Q: The target is alanine racemase from Alphaproteobacteria, possibly just one domain: MSGLDRAGAELTIDLAAIRRNYWQLNARLDPDAELGAVVKADAYGLGVSRIAPTLAQAGCKTYFVATLDEGIALRAAVEDATIYVLNGLVAKELEDFFIHRLRPVLNTMGQIERWYDKGQVANKTSVSAALHVDTGMNRLGISTQDVGVLVSGPYKNLSLSLLMSHLACAEEVPHPLNRIQLARFSNVLEVLRPNFRNGVAASFANSSGIFLGSDFHFDLVRAGAALFGINPIPSQANCMSEVLNLKAKIMQVRRVDSPMTVGYGAAHRVKESARIATVPVGYADGFIRSLGGRASAYVGSFCVPVIGRVSMDAITLDVSTVPEDLAQPGAIVDLIGGRRALDDVAGEAGTIGYEMLTRISDRIPRTYLDRAE

The starting design is a 63-residue minibinder: SRRRRRRQAERRRRIAYYRRLLARLERALKNAGGDKVPALQQAIVVVRLQLNDEEIELAHEEQ

Folding the sequences together gives this model.
Amino acid sequence: MSGLDRAGAELTIDLAAIRRNYWQLNARLDPDAELGAVVKADAYGLGVSRIAPTLAQAGCKTYFVATLDEGIALRAAVEDATIYVLNGLVAKELEDFFIHRLRPVLNTMGQIERWYDKGQVANKTSVSAALHVDTGMNRLGISTQDVGVLVSGPYKNLSLSLLMSHLACAEEVPHPLNRIQLARFSNVLEVLRPNFRNGVAASFANSSGIFLGSDFHFDLVRAGAALFGINPIPSQANCMSEVLNLKAKIMQVRRVDSPMTVGYGAAHRVKESARIATVPVGYADGFIRSLGGRASAYVGSFCVPVIGRVSMDAITLDVSTVPEDLAQPGAIVDLIGGRRALDDVAGEAGTIGYEMLTRISDRIPRTYLDRAE
Amino acid sequence: SRRRRRRQAERRRRIAYYRRLLARLERALKNAGGDKVPALQQAIVVVRLQLNDEEIELAHEEQ
Repeated sequence: MSGLDRAGAELTIDLAAIRRNYWQLNARLDPDAELGAVVKADAYGLGVSRIAPTLAQAGCKTYFVATLDEGIALRAAVEDATIYVLNGLVAKELEDFFIHRLRPVLNTMGQIERWYDKGQVANKTSVSAALHVDTGMNRLGISTQDVGVLVSGPYKNLSLSLLMSHLACAEEVPHPLNRIQLARFSNVLEVLRPNFRNGVAASFANSSGIFLGSDFHFDLVRAGAALFGINPIPSQANCMSEVLNLKAKIMQVRRVDSPMTVGYGAAHRVKESARIATVPVGYADGFIRSLGGRASAYVGSFCVPVIGRVSMDAITLDVSTVPEDLAQPGAIVDLIGGRRALDDVAGEAGTIGYEMLTRISDRIPRTYLDRAE
Repeated sequence: SRRRRRRQAERRRRIAYYRRLLARLERALKNAGGDKVPALQQAIVVVRLQLNDEEIELAHEEQ
């Protein structure tokens, strides 16, 4: 029994499309560069227990999560993978990094010191860490002053597998900060790499950074949202396959005449006779409240406006332009996906596709499609 | 603009200062006793990165 039959709504996730997105991004890389996957926030709300093995099937060997607990959960799904924890050492206790073979990304001198001190205990150097250096995003990573401290201090025995930084403006190809950060990262690498053992990889680009050119790729790229169909370069046509679809059933249709209103606060005034469909997806499901009066949906090939305020559990659509036999209780409405691209719906909400993905609540049943290639 | 030209002039002055400072630090490192080596290495790394950053910014501003 599908989620449409049980809950009146369903999020369908196309695992084959996710693998195609991985292969497409990988094919754009410098041949010597590796494509890593960012699967933080439960694979952007799509379910890491299903998404991570799917990426492993596509060839992914290196994964990034935000928190220690995300890393522990991911390890259960991908036993042999390399896992980096981007927030580093937020937790007081460090043993879980060693127990689960999780590599922290060290963002501050304090995190570097804590990790170094732990490694000085005998036989604790078997788990490597990453080092994050800020090159202009000013969010995470050590400063130029900290690089000086690191080089001059006792840290040469620190076991590092990765030196990384992060692009602030990669989705805007001509943005001058892209080349400024590239030059800064290259200079920092020249200073840092000789101070550590051979084999420390360099990682700079996110999904959007892949499209800036091969000189941004280094050794390891960290692809996230583009794996899930979000357009890595919004100024260009989206080359990524769509991976999700949110569908819902019409619960009821009623005729409403002028001067009646629809919804909370009487926010929508009906000008002429209209047929109003109610759909069981609201802001508690992640259909962001700002979409009211701004979004559209599809009943078959017919585009219909979302009218009135979004309720906690429901939205209302003006289906007057849809033939009556096609807009009846039980008819399917496309809310996201197909003719309602995720990035477009997110834009109508005043946000980005990342937020739309992560806000789709667990109340909406997931269905995973995995067709053979 | 006048503001842009003033910023560029100030940047060129900082670059010249950092180049002189870096040269002085590198000479000091060659002559240093072991107890002074870590502090000089730290200073050299920091000044080199600051110089590189100023040179990157100037090149961008001249485009």

How does it sit on the target?

A: Every structure and outcome here is computed, not measured. The binder lays its second helix against a helical patch of the target. Residues numbered above 100 belong to the target, and the others named here to the binder.

At one end, Q42 touches G148 and V149 and hydrogen-bonds to S152, V45 rests against V147, G148, V151 and V191, and V46 meets Q145. In the middle, L49 sits among T144, V147, N187 and V188, while N52 touches N187. Further along, D53 and E57 both form salt bridges with R184, I56 lies across I180, A183 and R184, and H60 reaches P176 and I180.

Q: What does E57L do, given that E57 pairs with the target's R184?

A: The modelled interface improves greatly, and this design becomes the template, the best so far, on which further mutations are made. L57 trades the salt bridge for contact with I180, while D53 keeps its own bridge but lies less closely against R184. Covering a hydrophobic isoleucine is probably worth more than giving the arginine a second acidic partner.

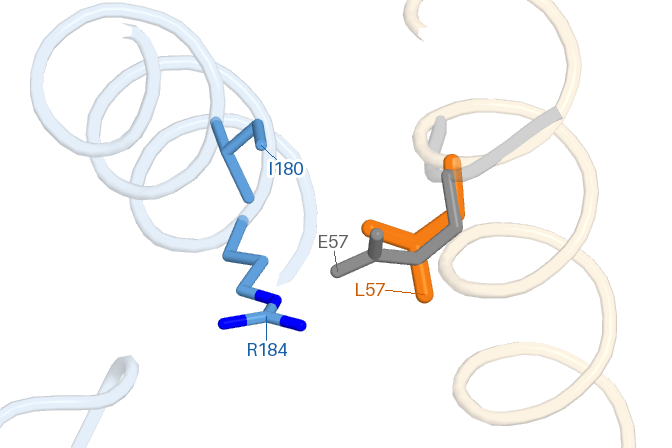
E57L is shown near target I180 and R184, with the old side chain gray, the new one orange and target residues blue. Only one of the repeated predictions is pictured each time, with dashes for its possible hydrogen bonds; some don't hold up in repeat predictions, and the text doesn't count them.

Q: In the template, Q42 touches G148 and V149, and N52 touches N187. What about Q42N+N52Q?

A: The pair is predicted to be beneficial and is carried forward. N42 touches only G148, and Q52 still meets N187. Both remain amides, so side-chain length likely matters, but the trial doesn't separate their effects.

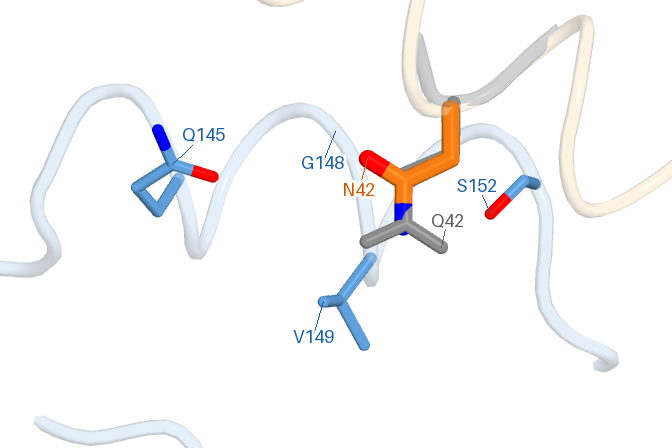
Q42N is shown with target Q145, G148, V149 and S152.

Q: And Q41R+D53K+L57F+H60Y? Q41 grazes S152, D53 pairs with R184, L57 meets I180, and H60 meets P176 and I180.

A: Computed binding goes down sharply, so the template stays. K53 puts a positive charge beside R184, and R41 finds no lasting partner. F57 still touches I180, Y60 keeps only P176, and L49 loses a contact it has with V191 in the template. Charge repulsion is a plausible cause, though any of the four mutations could contribute.

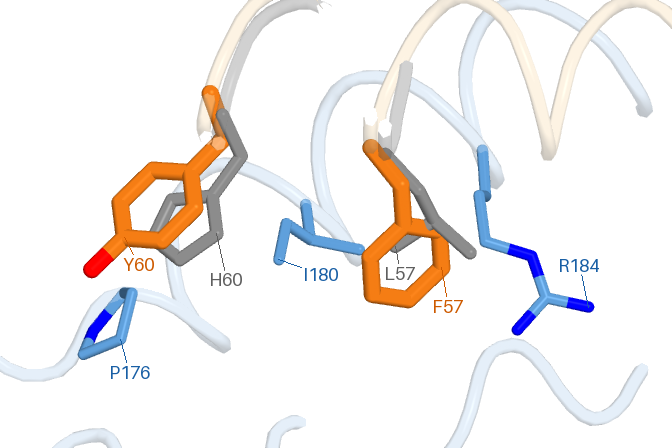
H60Y and L57F are shown with target P176, I180 and R184.

Q: V45 rests against V147, G148, V151 and V191. How does V45T fare?

A: It is predicted to be neutral and isn't kept. T45 holds on to V147 and G148 but lets go of V151 and V191. Threonine has nearly the same branched shape as valine, which may be enough here.

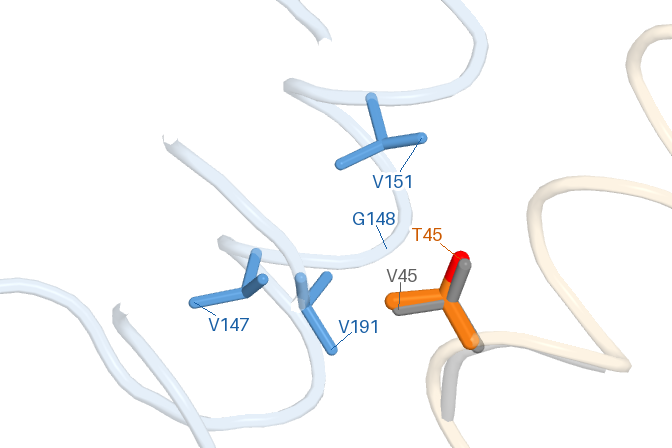
V45T is shown with target V147, G148, V151 and V191.

Q: P38 only brushes the target's S152. What happens with P38T?

A: The modelled interface deteriorates, and proline stays. T38 makes fuller contact with S152, so the contacts don't explain the loss.

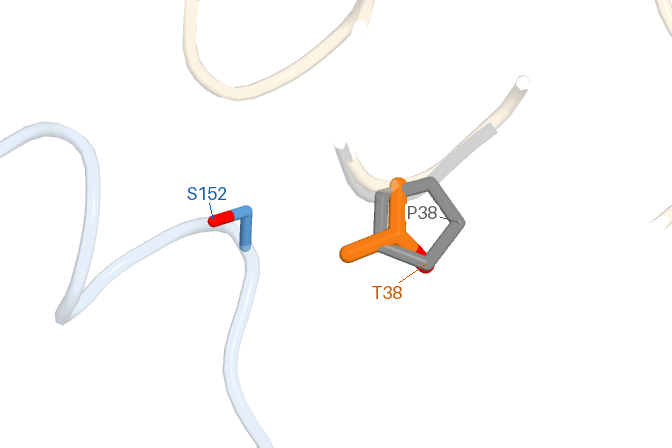
P38T is shown beside target S152.

Q: What about A28R, on the binder's first helix, where A28 has no regular contact with the target?

A: Computed binding is essentially unchanged, and the template stands. R28 doesn't engage the target either, which is presumably why the added charge matters little.

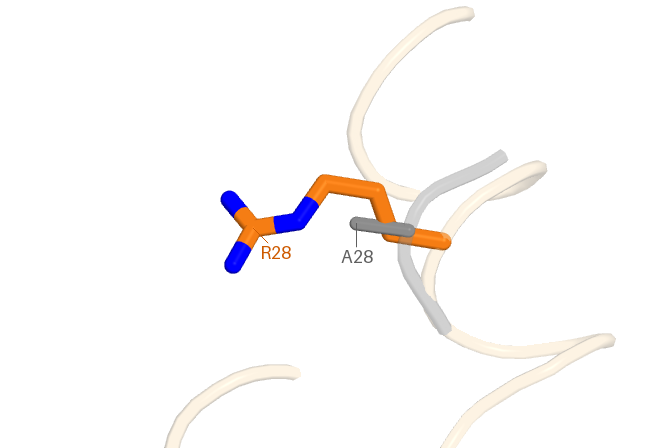
A28R is shown, with no target residue near enough to draw.

Q: How about Q41L+V45T+H60A+E61D? Q41 grazes S152, V45 meets G148 and the target valines, H60 touches P176 and I180, and E61 is off the interface.

A: Computed binding goes up, and all four mutations enter the template. L41 settles against S152, T45 touches V147 and G148, A60 keeps only I180, and D61 stays clear of the target. Since V45T alone is neutral, the gain probably involves the others. Leucine's closer contact or the helix-forming tendency of leucine and alanine could help, but neither is isolated.

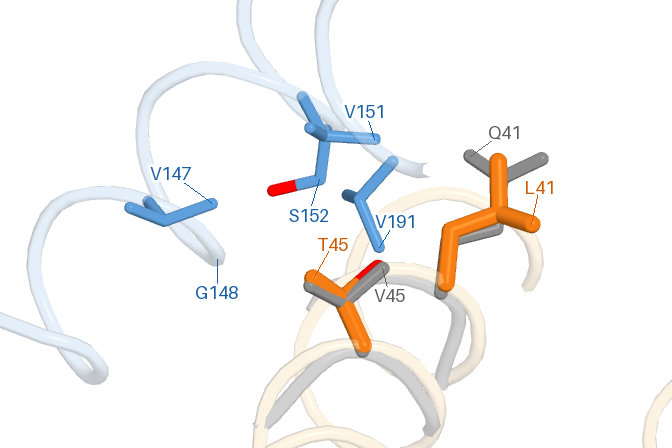
V45T and Q41L are shown with target V147, G148, V151, S152 and V191.

Q: V46 now touches the target's T144. What does V46L do?

A: It is predicted to be deleterious, so valine stays. L46 touches the same T144 and gains no partner. The longer side chain may fit less comfortably, although the contacts show no clear cause.

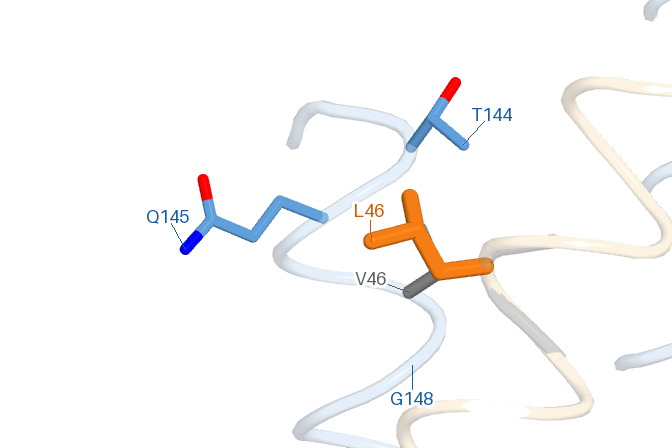
V46L is shown with target T144, Q145 and G148.

Q: And P38S, where the proline still brushes S152?

A: The modelled interface holds steady, and the template keeps P38. S38 hydrogen-bonds to the backbone of S152. At the rim of an interface, such a bond may simply replace one to water, for little net gain.

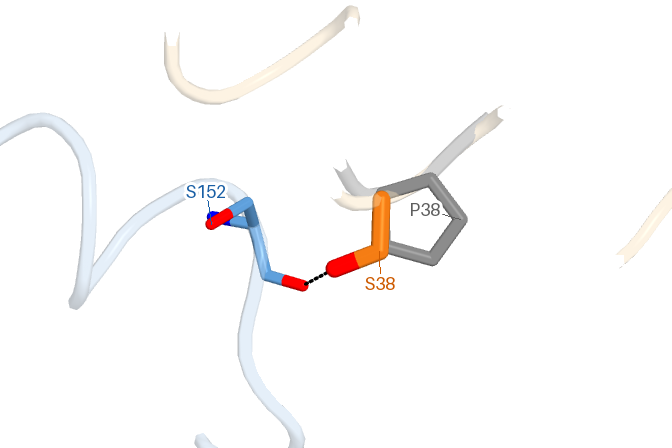
P38S is shown beside target S152.

Q: What about P38T+N42S, with P38 next to S152 and N42 against G148?

A: Computed binding goes down, and neither mutation is kept. T38 again lies against S152, and S42 hydrogen-bonds to the backbone of G148. P38T is also unfavorable alone on the earlier template, so it may account for the loss, leaving the effect of N42S uncertain.

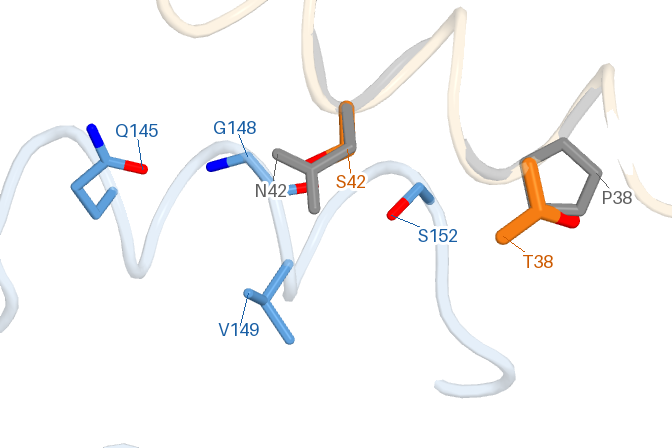
N42S and P38T are shown with target Q145, G148, V149 and S152.

Q: D53 forms the salt bridge with R184. How does D53E fare?

A: It is predicted to be strongly deleterious, and aspartate stays. E53 still pairs with R184, but V46 loses T144 and L57 loses I180. Accommodating the extra methylene may shift the helix and loosen contacts on both sides of the bridge.

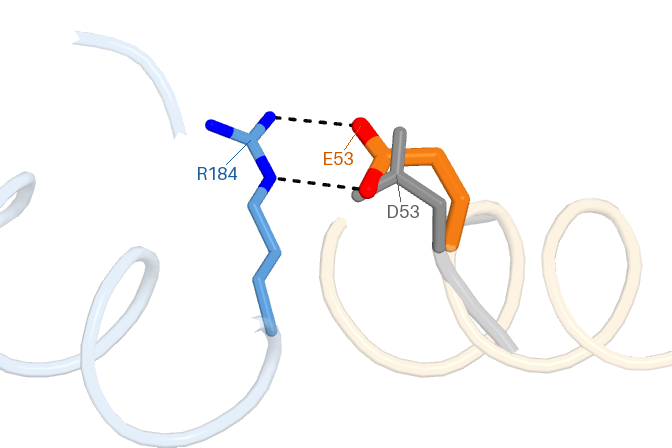
D53E is shown with target R184.

Q: N42 touches G148, and I56 lies across I180, A183 and R184. What does N42Q+I56F do?

A: The modelled interface deteriorates greatly, leaving the template as it is. Q42 regains V149, while F56 touches R179, I180 and A183 but leaves R184. D53 now lies against R184, and A60 loses I180. The bulky ring may disturb this end of the helix, but N42Q also undoes half of an earlier beneficial pair, so the cause is unresolved.

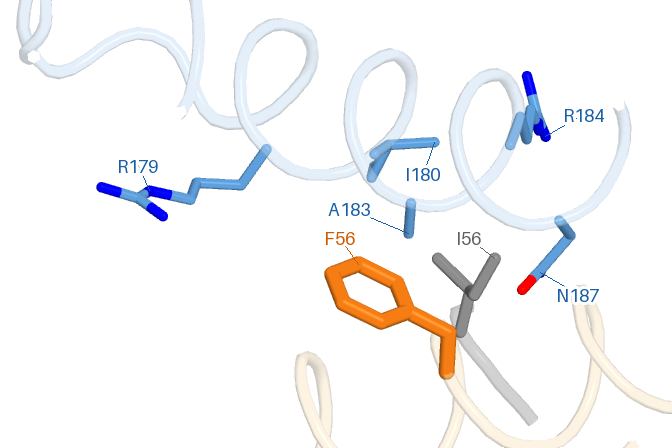
I56F is shown with target R179, I180, A183, R184 and N187.

Q: What about E55Q, where E55 has no lasting partner on the target?

A: This trial is predicted to be neutral, and E55 stays. Q55 also remains off the interface, so the charge there appears unimportant.

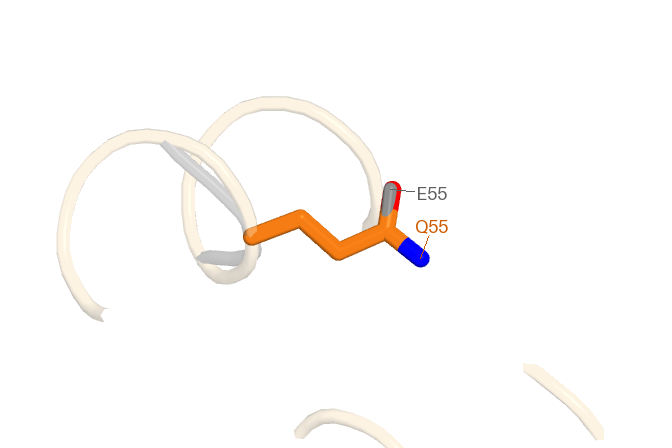
E55Q is shown, with no target residue near enough to draw.

Q: T45 rests on V147 and G148. What happens with T45S?

A: Computed binding goes down steeply, so threonine stays. S45 only grazes G148, V151 and V191, and V46 loses T144. Valine and threonine perform alike here, and serine is threonine without its methyl group, which suggests that the site needs the bulk of a branched side chain.

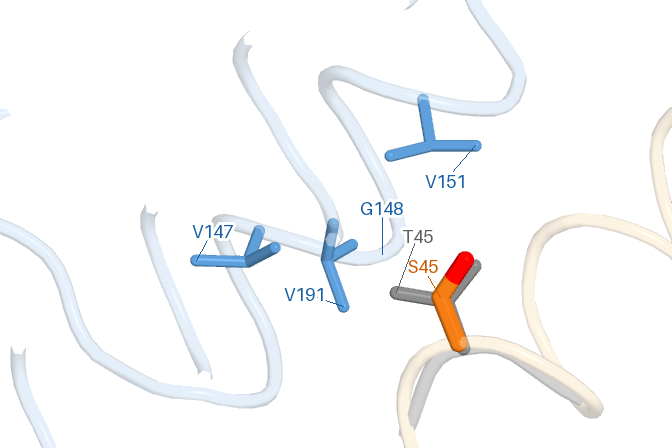
T45S is shown with target V147, G148, V151 and V191.

Q: Which design comes out best overall?

A: The one carrying Q41L+Q42N+V45T+N52Q+E57L+H60A+E61D. Its interface is confidently predicted and is modelled as far better than the starting one. Its sequence is: SRRRRRRQAERRRRIAYYRRLLARLERALKNAGGDKVPALLNAITVVRLQLQDEEILLAADEQ

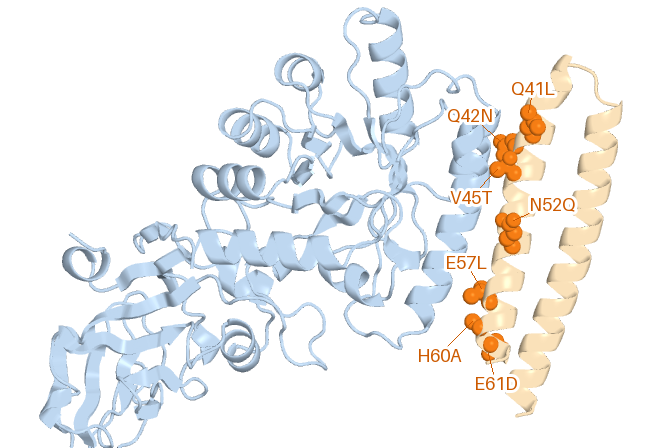
The final complex is shown with the target pale blue, the binder pale orange and the side chains that differ from the start as orange spheres.

Q: So what does this target want from a binder?

A: The predictions favor a largely hydrophobic helix face with one well-fitted salt bridge. L49 sits centrally against T144, V147, N187, V188 and V191, although no trial varies it. I56, L57 and A60 gather around I180, and leucine in place of glutamate at 57 is the clearest single gain. Position 53 does best with aspartate facing R184, position 45 with a branched valine or threonine, and position 46 with valine rather than leucine. L41, N42, Q52 and A60 are favored too, but only as parts of combinations.

The predictions argue against glutamate at 53, serine at 45 and threonine at 38. Lysine at 53 and phenylalanine at 56 are suspect, though neither is tested alone. Charge changes away from the interface, at 28 and 55, and an added hydrogen bond at 38 bring no computed gain.